# Mutating a nanobody against an Aeromonas DUF3850 protein

A glutamine on a β-strand marks this site on the DUF3850 domain-containing protein from Aeromonas. The starting nanobody touches its side chain and hydrogen-bonds to its backbone. All structures here are computed, and every change in binding is a prediction rather than a measurement.

Target sequence: MIHELKIAPCYFSAVESGEKTFEIRDNRDRGFQKGDLVVLKEYDRKVPIESFRFTGKQITKVITYVTNYEQQPGFVVFAMADPDQISKEHAV

Starting nanobody, numbered sequentially rather than by an antibody scheme: QVQLQESGGGLVQAGGSLRLSCAASGSNVSSYVVGWYRQAPGKQRELVAVIAGRRTAYADSVKGRFTISRDNAKNTVYLQMDSLRPEDTAVYYCNANDRRRGSVAYWGQGTQVTVSS

Co-folded model of the target and the binder:
Amino acid sequence: MIHELKIAPCYFSAVESGEKTFEIRDNRDRGFQKGDLVVLKEYDRKVPIESFRFTGKQITKVITYVTNYEQQPGFVVFAMADPDQISKEHAV
Amino acid sequence: QVQLQESGGGLVQAGGSLRLSCAASGSNVSSYVVGWYRQAPGKQRELVAVIAGRRTAYADSVKGRFTISRDNAKNTVYLQMDSLRPEDTAVYYCNANDRRRGSVAYWGQGTQVTVSS
């Protein structure tokens, strides 16, 4: 499954740096599961014209773990990591 | 930076197949997450397939009919489209993003796919 998600610039920066390795999201209409790909699209709500809110930056992660423990109903926390790199398949 | 060129679009009858190519130059395509998007007239651009390292994923609308793949020797990502339907008619774009870092996406110019009934 592919999930496209909007993410505010401050959280995008934290994901990009590796500090933020998780997301907390409403899962009532998404079905986030381990192994799904997530495309995080940087989206600046401070920009008044909606068509300019997407900055053009994005980053793709793979979901590695999902839990709803201690969350409000319908919400999950999922962990995410960089996708596998194809170059491992060519290593000897 | 990477430059992308799509090819392989055209006119095909419903039930037919096409193979789109996204040829990369300037950088190894394997260092990128590559996505195929499509945009039909009057609709928003839709992500249909992604290849990221060894992983692939598909939109529900194309799952089981479309296959994304990568040939590192040719520096090219493919979209094999089988069992085509009129609703698959769109301009298809590939894009590439750095595998580990956020970056502005590199986009190709697009290739037209038209599926006649």

That glutamine is target Gln58. The binder's CDR3 runs alongside it and reaches target Gly56 and Glu16, while CDR2 covers target Ile2, Leu37, Val62 and Pro83. Each candidate carries mutations in the binder and is compared with the parent, the best design so far.

## 1. CDR3 positions 100 and 102

With p.Arg100Gln + p.Gly102Glu, predicted binding is weaker. In the parent, Arg100 grazes target Ile59 and Asp82, and the Gly102 backbone hydrogen-bonds to target Glu16. The candidate has no reliable pose, but removing a positive charge and adding a negative one near these acids plausibly causes repulsion.

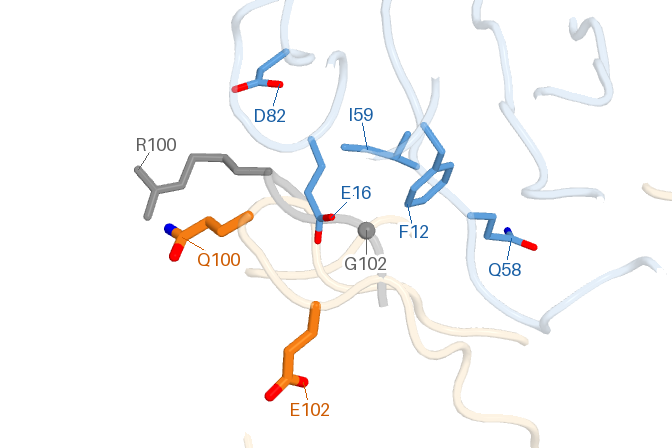
The p.Arg100Gln + p.Gly102Glu candidate is laid onto the parent's pose near target Phe12, Glu16 and Asp82, with old side chains gray, new ones orange and target residues blue. Here and below, any dashes link polar atoms that lie close in one sampled model; the description keeps to bonds found in a majority of the models.

## 2. CDR3 positions 100 and 103

The pair p.Arg100Trp + p.Ser103Leu is predicted to impair binding. Ser103 pairs its backbone with target Gln58, and Arg100 lies at the fringe of the interface. Two larger, hydrophobic side chains may suit this partly charged surface poorly, though the uncertain placement leaves the cause open.

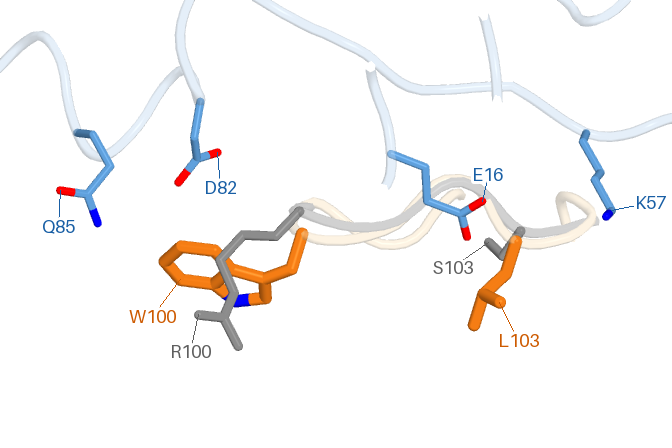
The mutations p.Arg100Trp + p.Ser103Leu are shown with target Glu16, Lys57 and Asp82.

## 3. CDR2 position 50 and CDR3 position 99

The candidate p.Val50Phe + p.Arg99Asp comes out behind in the prediction. Val50 rests on target Ile2 and Leu37, while Arg99 only brushes target Pro83. No dependable complex emerges. The ring may crowd the hydrophobic patch, or the aspartate may be repelled by target Asp82 and Asp84.

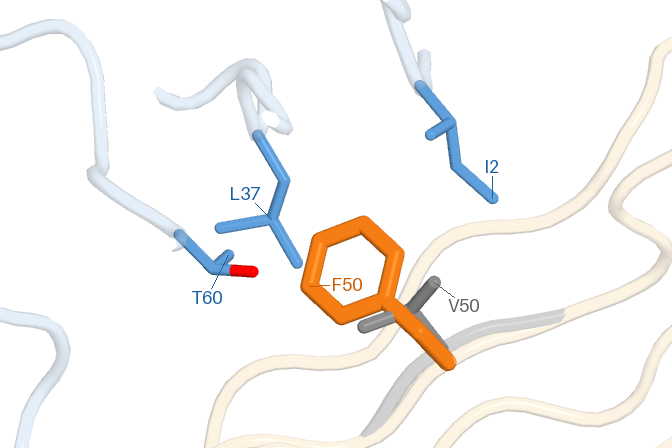
The mutation p.Val50Phe is laid onto the parent's pose beside target Ile2, Leu37 and Thr60.

## 4. CDR2 position 53 and CDR3 position 99

With p.Gly53Ser + p.Arg99Gln, predicted affinity increases greatly, and this candidate becomes the parent. Ser53 lies against target Asp84, which glycine hardly reached. Gln99 exchanges arginine's faint contact with target Pro83 for packing on target Ile59 and Thr60, and hydrogen-bonds to the Thr60 backbone. A shorter, neutral amide seems well matched to this strand.

The pose also shifts. Binder Tyr37 and Leu47 meet target Lys41 and Val39, respectively, and binder Asn95 hydrogen-bonds to target Gln58, from which binder Asn97 withdraws. Neither mutation can take sole credit.

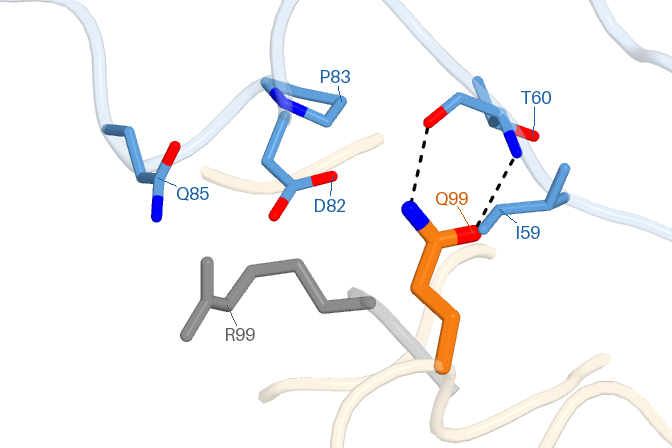
The mutation p.Arg99Gln is shown with target Ile59, Thr60 and Pro83.

## 5. CDR2 positions 50 and 55

The combination p.Val50Arg + p.Arg55Tyr is computed to be strongly unfavorable. The parent's Val50 contacts target Ile2 and Leu37, and its Arg55 lies across target Leu37, Val62 and Pro83. The candidate cannot be placed with confidence. Burying a charge at position 50 is a likely cost, although the rigid tyrosine may also fit badly.

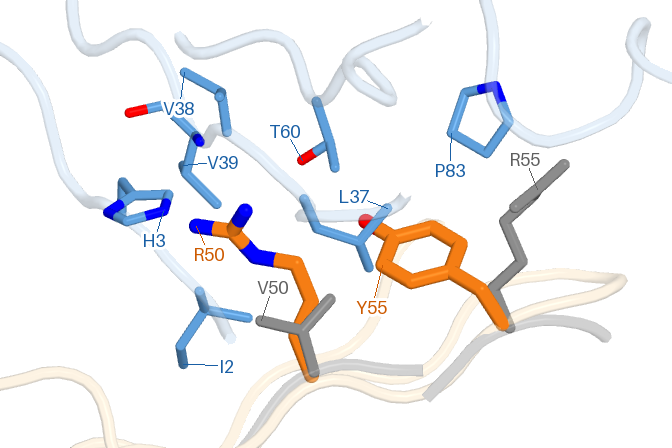
The p.Val50Arg + p.Arg55Tyr candidate is laid onto the parent's pose near target Ile2, Leu37 and Pro83.

## 6. CDR3 positions 99 and 105

Predicted binding is much weaker with p.Gln99Arg + p.Ala105Asn. The restored arginine forms a salt bridge with target Asp84 but abandons target Ile59 and Thr60. Asn105 loses alanine's backbone bond to target Gly56 and its packing on target Gln58. Binder Ser103 also unpairs from Gln58, and binder Tyr37 moves from target Lys41 to Gln58. The salt bridge apparently cannot make up for the disrupted backbone pairing.

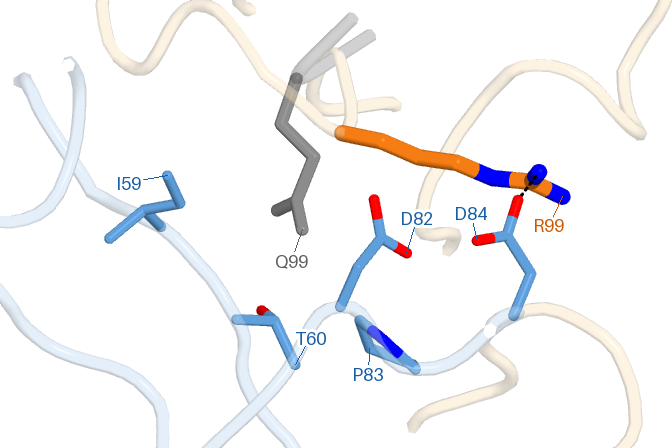
The mutation p.Gln99Arg is shown with target Ile59, Thr60 and Asp84.

## 7. CDR2 position 55 and CDR3 position 103

The candidate p.Arg55Gly + p.Ser103Leu falls far behind in the prediction. In the parent, Ser103 sits against target Phe12 and Lys57 and hydrogen-bonds to target Glu16, which a leucine side chain cannot do. Glycine removes the side chain covering target Leu37, Val62 and Pro83. Without a trustworthy pose, either loss could be responsible.

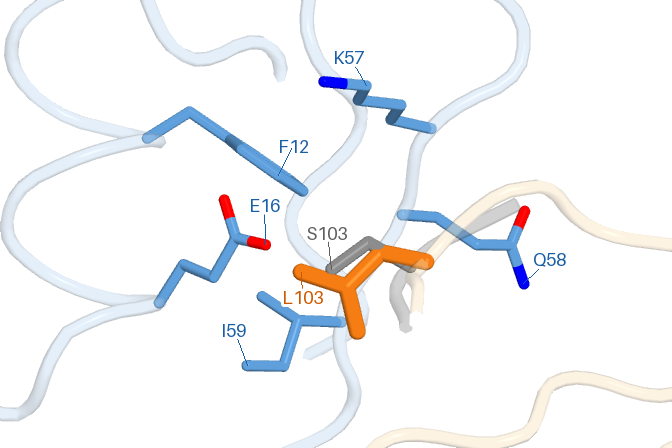
The mutation p.Ser103Leu is shown with target Phe12, Glu16 and Lys57.

## 8. CDR2 position 57 and CDR3 position 104

The pair p.Ala57Gly + p.Val104Tyr is predicted to improve binding, and both mutations pass into the parent. Tyr104 packs against target Gly56 and Lys57, which valine scarcely reached. Binder Gly57 gives up most of alanine's contact with target Ile2 and Leu37, and binder Gln99 loses its packing on target Ile59. The ring's broader surface or glycine's flexibility may help, but the contacts do not settle which.

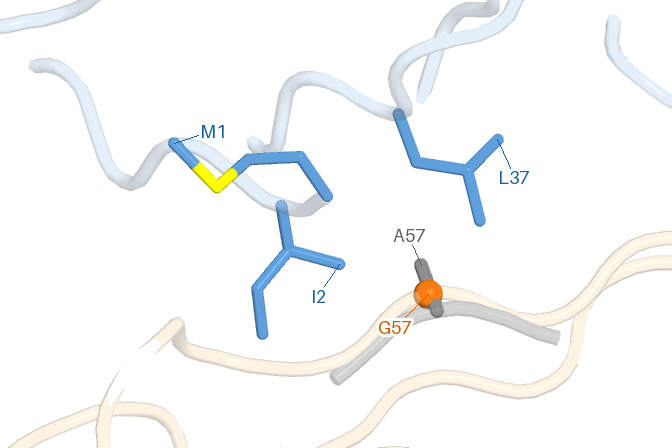
The mutation p.Ala57Gly is shown with target Met1, Ile2 and Leu37.

## 9. CDR2 positions 55 and 57

With p.Arg55Gly + p.Gly57Arg, predicted affinity decreases sharply, and no credible pose is found. Position 55 gives up the side chain that packs on target Leu37, Val62 and Pro83 and hydrogen-bonds to the Pro83 backbone. Position 57 gains a long, charged one, probably an awkward neighbor for hydrophobic target Met1, Ile2 and Leu37.

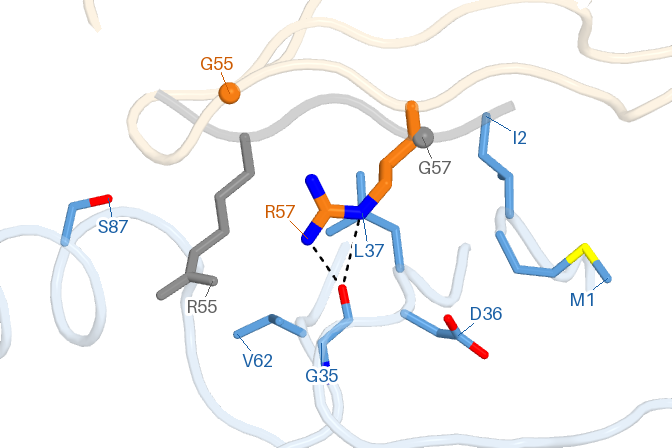
The mutations p.Arg55Gly + p.Gly57Arg are shown with target Ile2, Leu37 and Val62.

## 10. CDR2 position 58 and CDR3 position 97

The mutations p.Tyr58Trp + p.Asn97Gly are computed to be highly unfavorable. Local contacts hardly change: binder Trp58 keeps the backbone bond to target Ile2, and Gly97, like asparagine, just grazes target Gln58. Elsewhere, binder Gln99 loses its hold on target Thr60, and binder Ser103 leaves target Phe12. Glycine may make CDR3 too flexible to hold these residues in place.

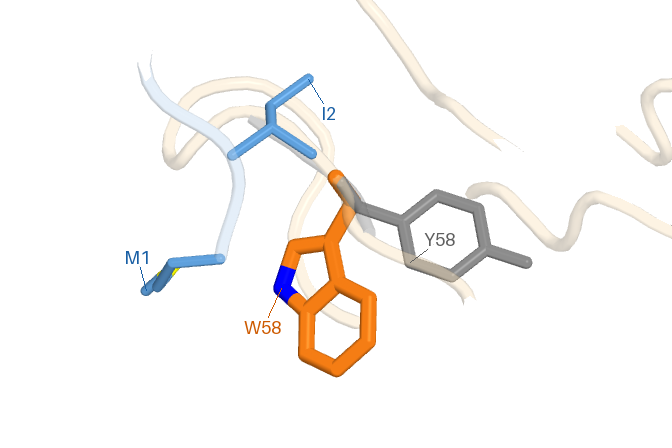
The mutation p.Tyr58Trp is shown with target Met1 and Ile2.

## 11. CDR3 positions 97 and 103

Predicted binding is stronger with p.Asn97Val + p.Ser103Asn, which becomes the parent. Val97 packs on target Gln58, where asparagine made only slight contact. Asn103 keeps serine's contacts with target Phe12, Glu16 and the Gln58 backbone, while trading target Lys57 for Ile59. Binder Tyr37 gains a hydrogen bond to Gln58, and binder Gln99 regains Ile59. Valine favors extended backbones and may brace the loop.

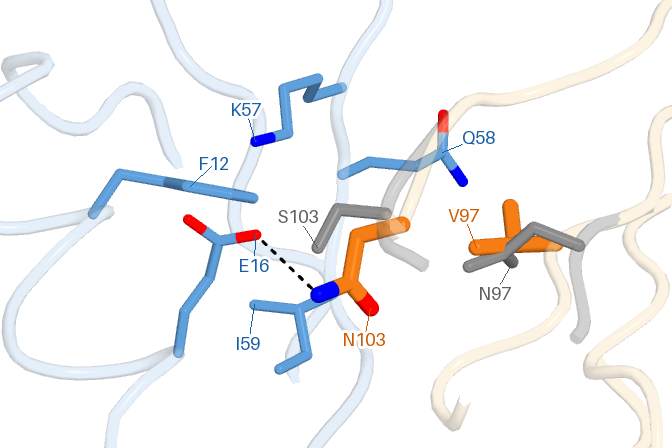
The mutations p.Asn97Val + p.Ser103Asn are shown with target Phe12, Glu16, Gln58 and Ile59.

## 12. CDR2 position 50 and CDR3 position 103

The pair p.Val50Thr + p.Asn103Ile is predicted to impair binding severely. Thr50 still contacts target Leu37, but brings a hydroxyl to a hydrophobic surface. Ile103 retains target Phe12 and the backbone pairing, yet loses target Ile59 and presses on target Glu16 without a hydrogen bond. Both mutations plausibly leave a polar group short of a partner.

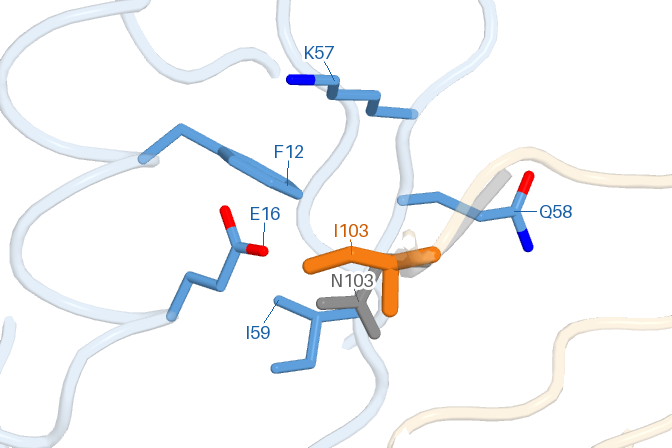
The mutation p.Asn103Ile is shown with target Phe12, Glu16 and Ile59.

## 13. CDR3 positions 103 and 104

With p.Asn103Ser + p.Tyr104His, predicted binding is essentially unchanged, and the parent stays. Serine preserves the hydrogen bond to target Glu16 and returns from target Ile59 to Lys57. His104 makes less contact with target Gly56 than tyrosine does, and binder Tyr37 loses its bond to target Gln58. Serine's apparent adequacy hints that Val97 drives the gain in candidate 11.

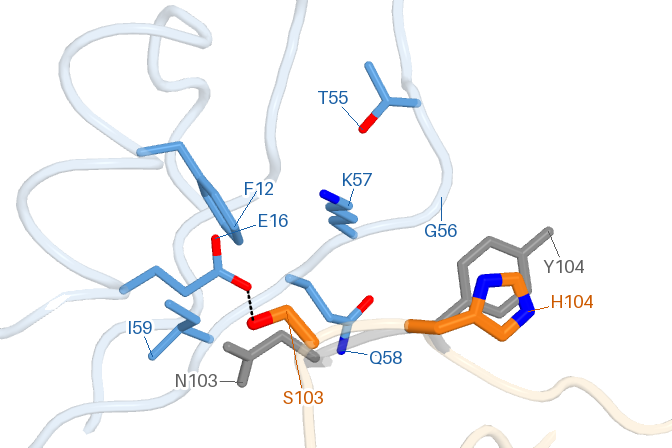
The mutations p.Asn103Ser + p.Tyr104His are shown with target Glu16, Gly56 and Lys57.

## 14. CDR2 position 55 and CDR3 position 104

The candidate p.Arg55Ala + p.Tyr104Phe comes out level in the prediction and is not carried forward. Phe104 keeps the packing on target Gly56, so tyrosine's hydroxyl looks dispensable. Ala55 holds target Leu37 but releases target Val62 and Pro83. New hydrogen bonds, from the binder's Ser53 backbone to target Asp84 and from binder Arg54 to the target's Ile86 backbone, may compensate.

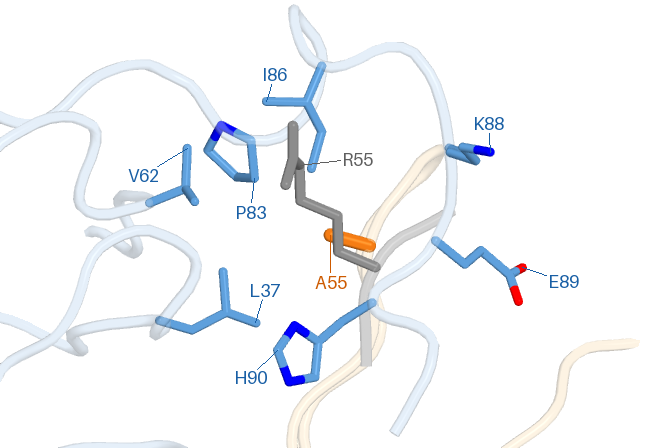
The mutation p.Arg55Ala is shown with target Leu37, Val62 and Pro83.

## 15. CDR3 positions 103 and 104

The pair p.Asn103Ser + p.Tyr104Gln is computed to be neutral, leaving the parent in place. Serine again maintains the bonds to target Glu16 and Gln58. Gln104 replaces the ring's packing on target Gly56 with a hydrogen bond to its backbone, suggesting that this position need not be aromatic.

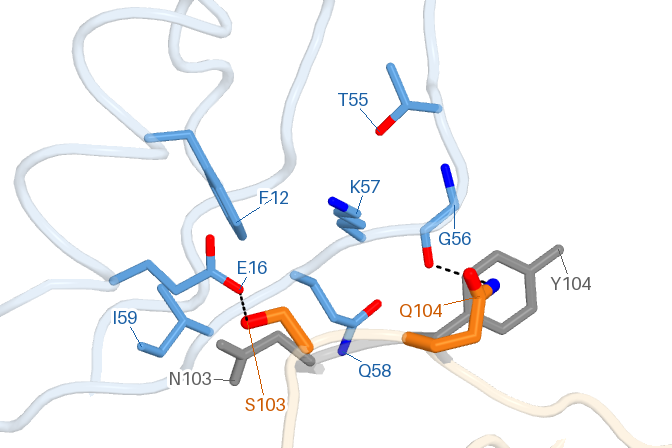
The mutations p.Asn103Ser + p.Tyr104Gln are shown with target Glu16, Gly56 and Gln58.

## 16. CDR2 position 57 and CDR3 position 103

Predicted affinity decreases steeply with p.Gly57Ser + p.Asn103Asp. Binder Ser57 adds packing on target Ile2 and Leu37 and a hydrogen bond to the target's Met1 backbone. Asp103 keeps the backbone pairing but sets a negative charge beside target Glu16, where asparagine donated a hydrogen bond. Binder Tyr37 also releases target Gln58. Charge repulsion is the likeliest explanation.

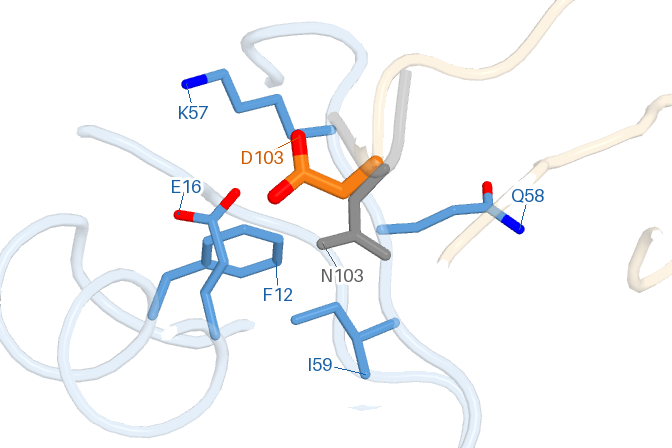
The mutation p.Asn103Asp is shown with target Phe12, Glu16 and Lys57.

## 17. CDR2 positions 50 and 58

With p.Val50Gln + p.Tyr58Leu, predicted binding is far weaker. Gln50 leaves target Leu37 for target Ile2 and Thr60, hydrogen-bonding to the latter. Binder Leu58 pairs its backbone with Ile2, which this parent's tyrosine only skims. The added bonds do not explain the result; burying an amide in place of valine, or losing the aromatic ring, may outweigh them.

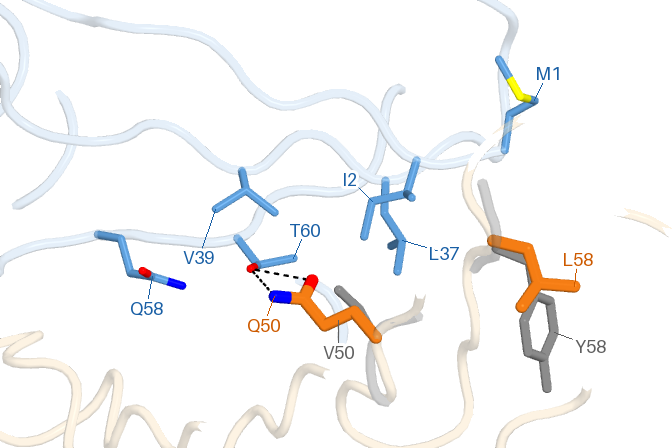
The mutations p.Val50Gln + p.Tyr58Leu are shown with target Ile2, Leu37 and Thr60.

## 18. CDR2 positions 53 and 58

Predicted affinity holds about steady with p.Ser53Tyr + p.Tyr58Trp, so the parent is kept. Tyr53 extends serine's contact with target Asp84 to Pro83, and binder Trp58 makes a backbone bond to target Ile2. This tolerance of tryptophan points to Gly97 as the likelier problem in candidate 10.

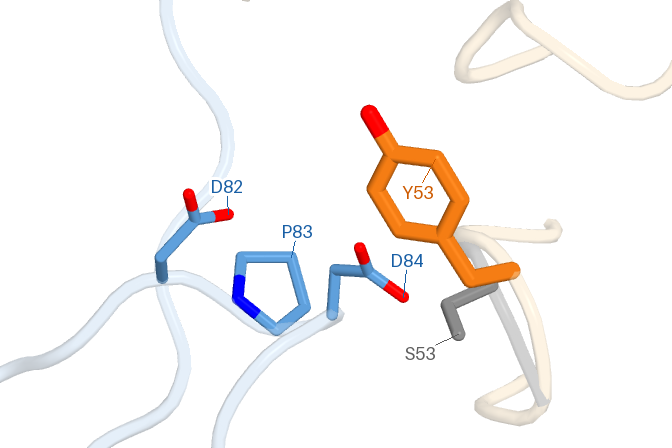
The mutation p.Ser53Tyr is shown with target Asp82, Pro83 and Asp84.

## What the predictions favor

The best design is candidate 11, which carries p.Gly53Ser + p.Ala57Gly + p.Asn97Val + p.Arg99Gln + p.Ser103Asn + p.Val104Tyr. Its interface is modelled with confidence, and its predicted binding is much stronger than that of the starting nanobody.

Final sequence: QVQLQESGGGLVQAGGSLRLSCAASGSNVSSYVVGWYRQAPGKQRELVAVIASRRTGYADSVKGRFTISRDNAKNTVYLQMDSLRPEDTAVYYCNAVDQRRGNYAYWGQGTQVTVSS

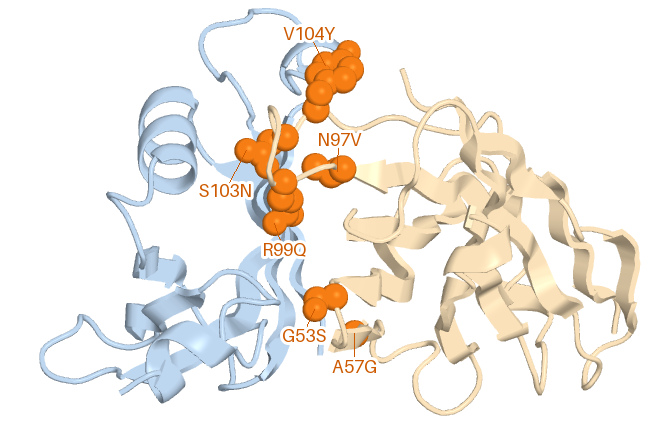
The whole final complex shows the target in pale blue, the binder in pale orange and the side chains that differ from the start as orange spheres.

Because every candidate pairs two mutations, preferences at single positions are inferences. The predictions favor a CDR3 whose backbone pairs with target Gly56 and Gln58 through binder Ala105 and position 103, with binder Tyr37, Asn95 and Val97 gathered around Gln58. Position 99 suits a glutamine that reaches the target's Thr60 backbone. Position 103 suits a small, neutral hydrogen-bond donor, serine or asparagine, facing target Glu16.

On the hydrophobic patch of target Ile2, Leu37 and Val39, the predictions favor retaining binder Leu47 and Val50, with glycine at binder position 57. There is more freedom at binder position 53 (serine or tyrosine), 55 (arginine or alanine), 58 (tyrosine or tryptophan) and 104 (tyrosine, phenylalanine, histidine or glutamine).

The features to avoid are those found only in candidates with weaker predicted binding: acidic or purely hydrophobic side chains facing target Glu16, bulky or polar replacements for binder Val50, glycine at binder position 55 or 97, and changes that break CDR3's backbone pairing with the target.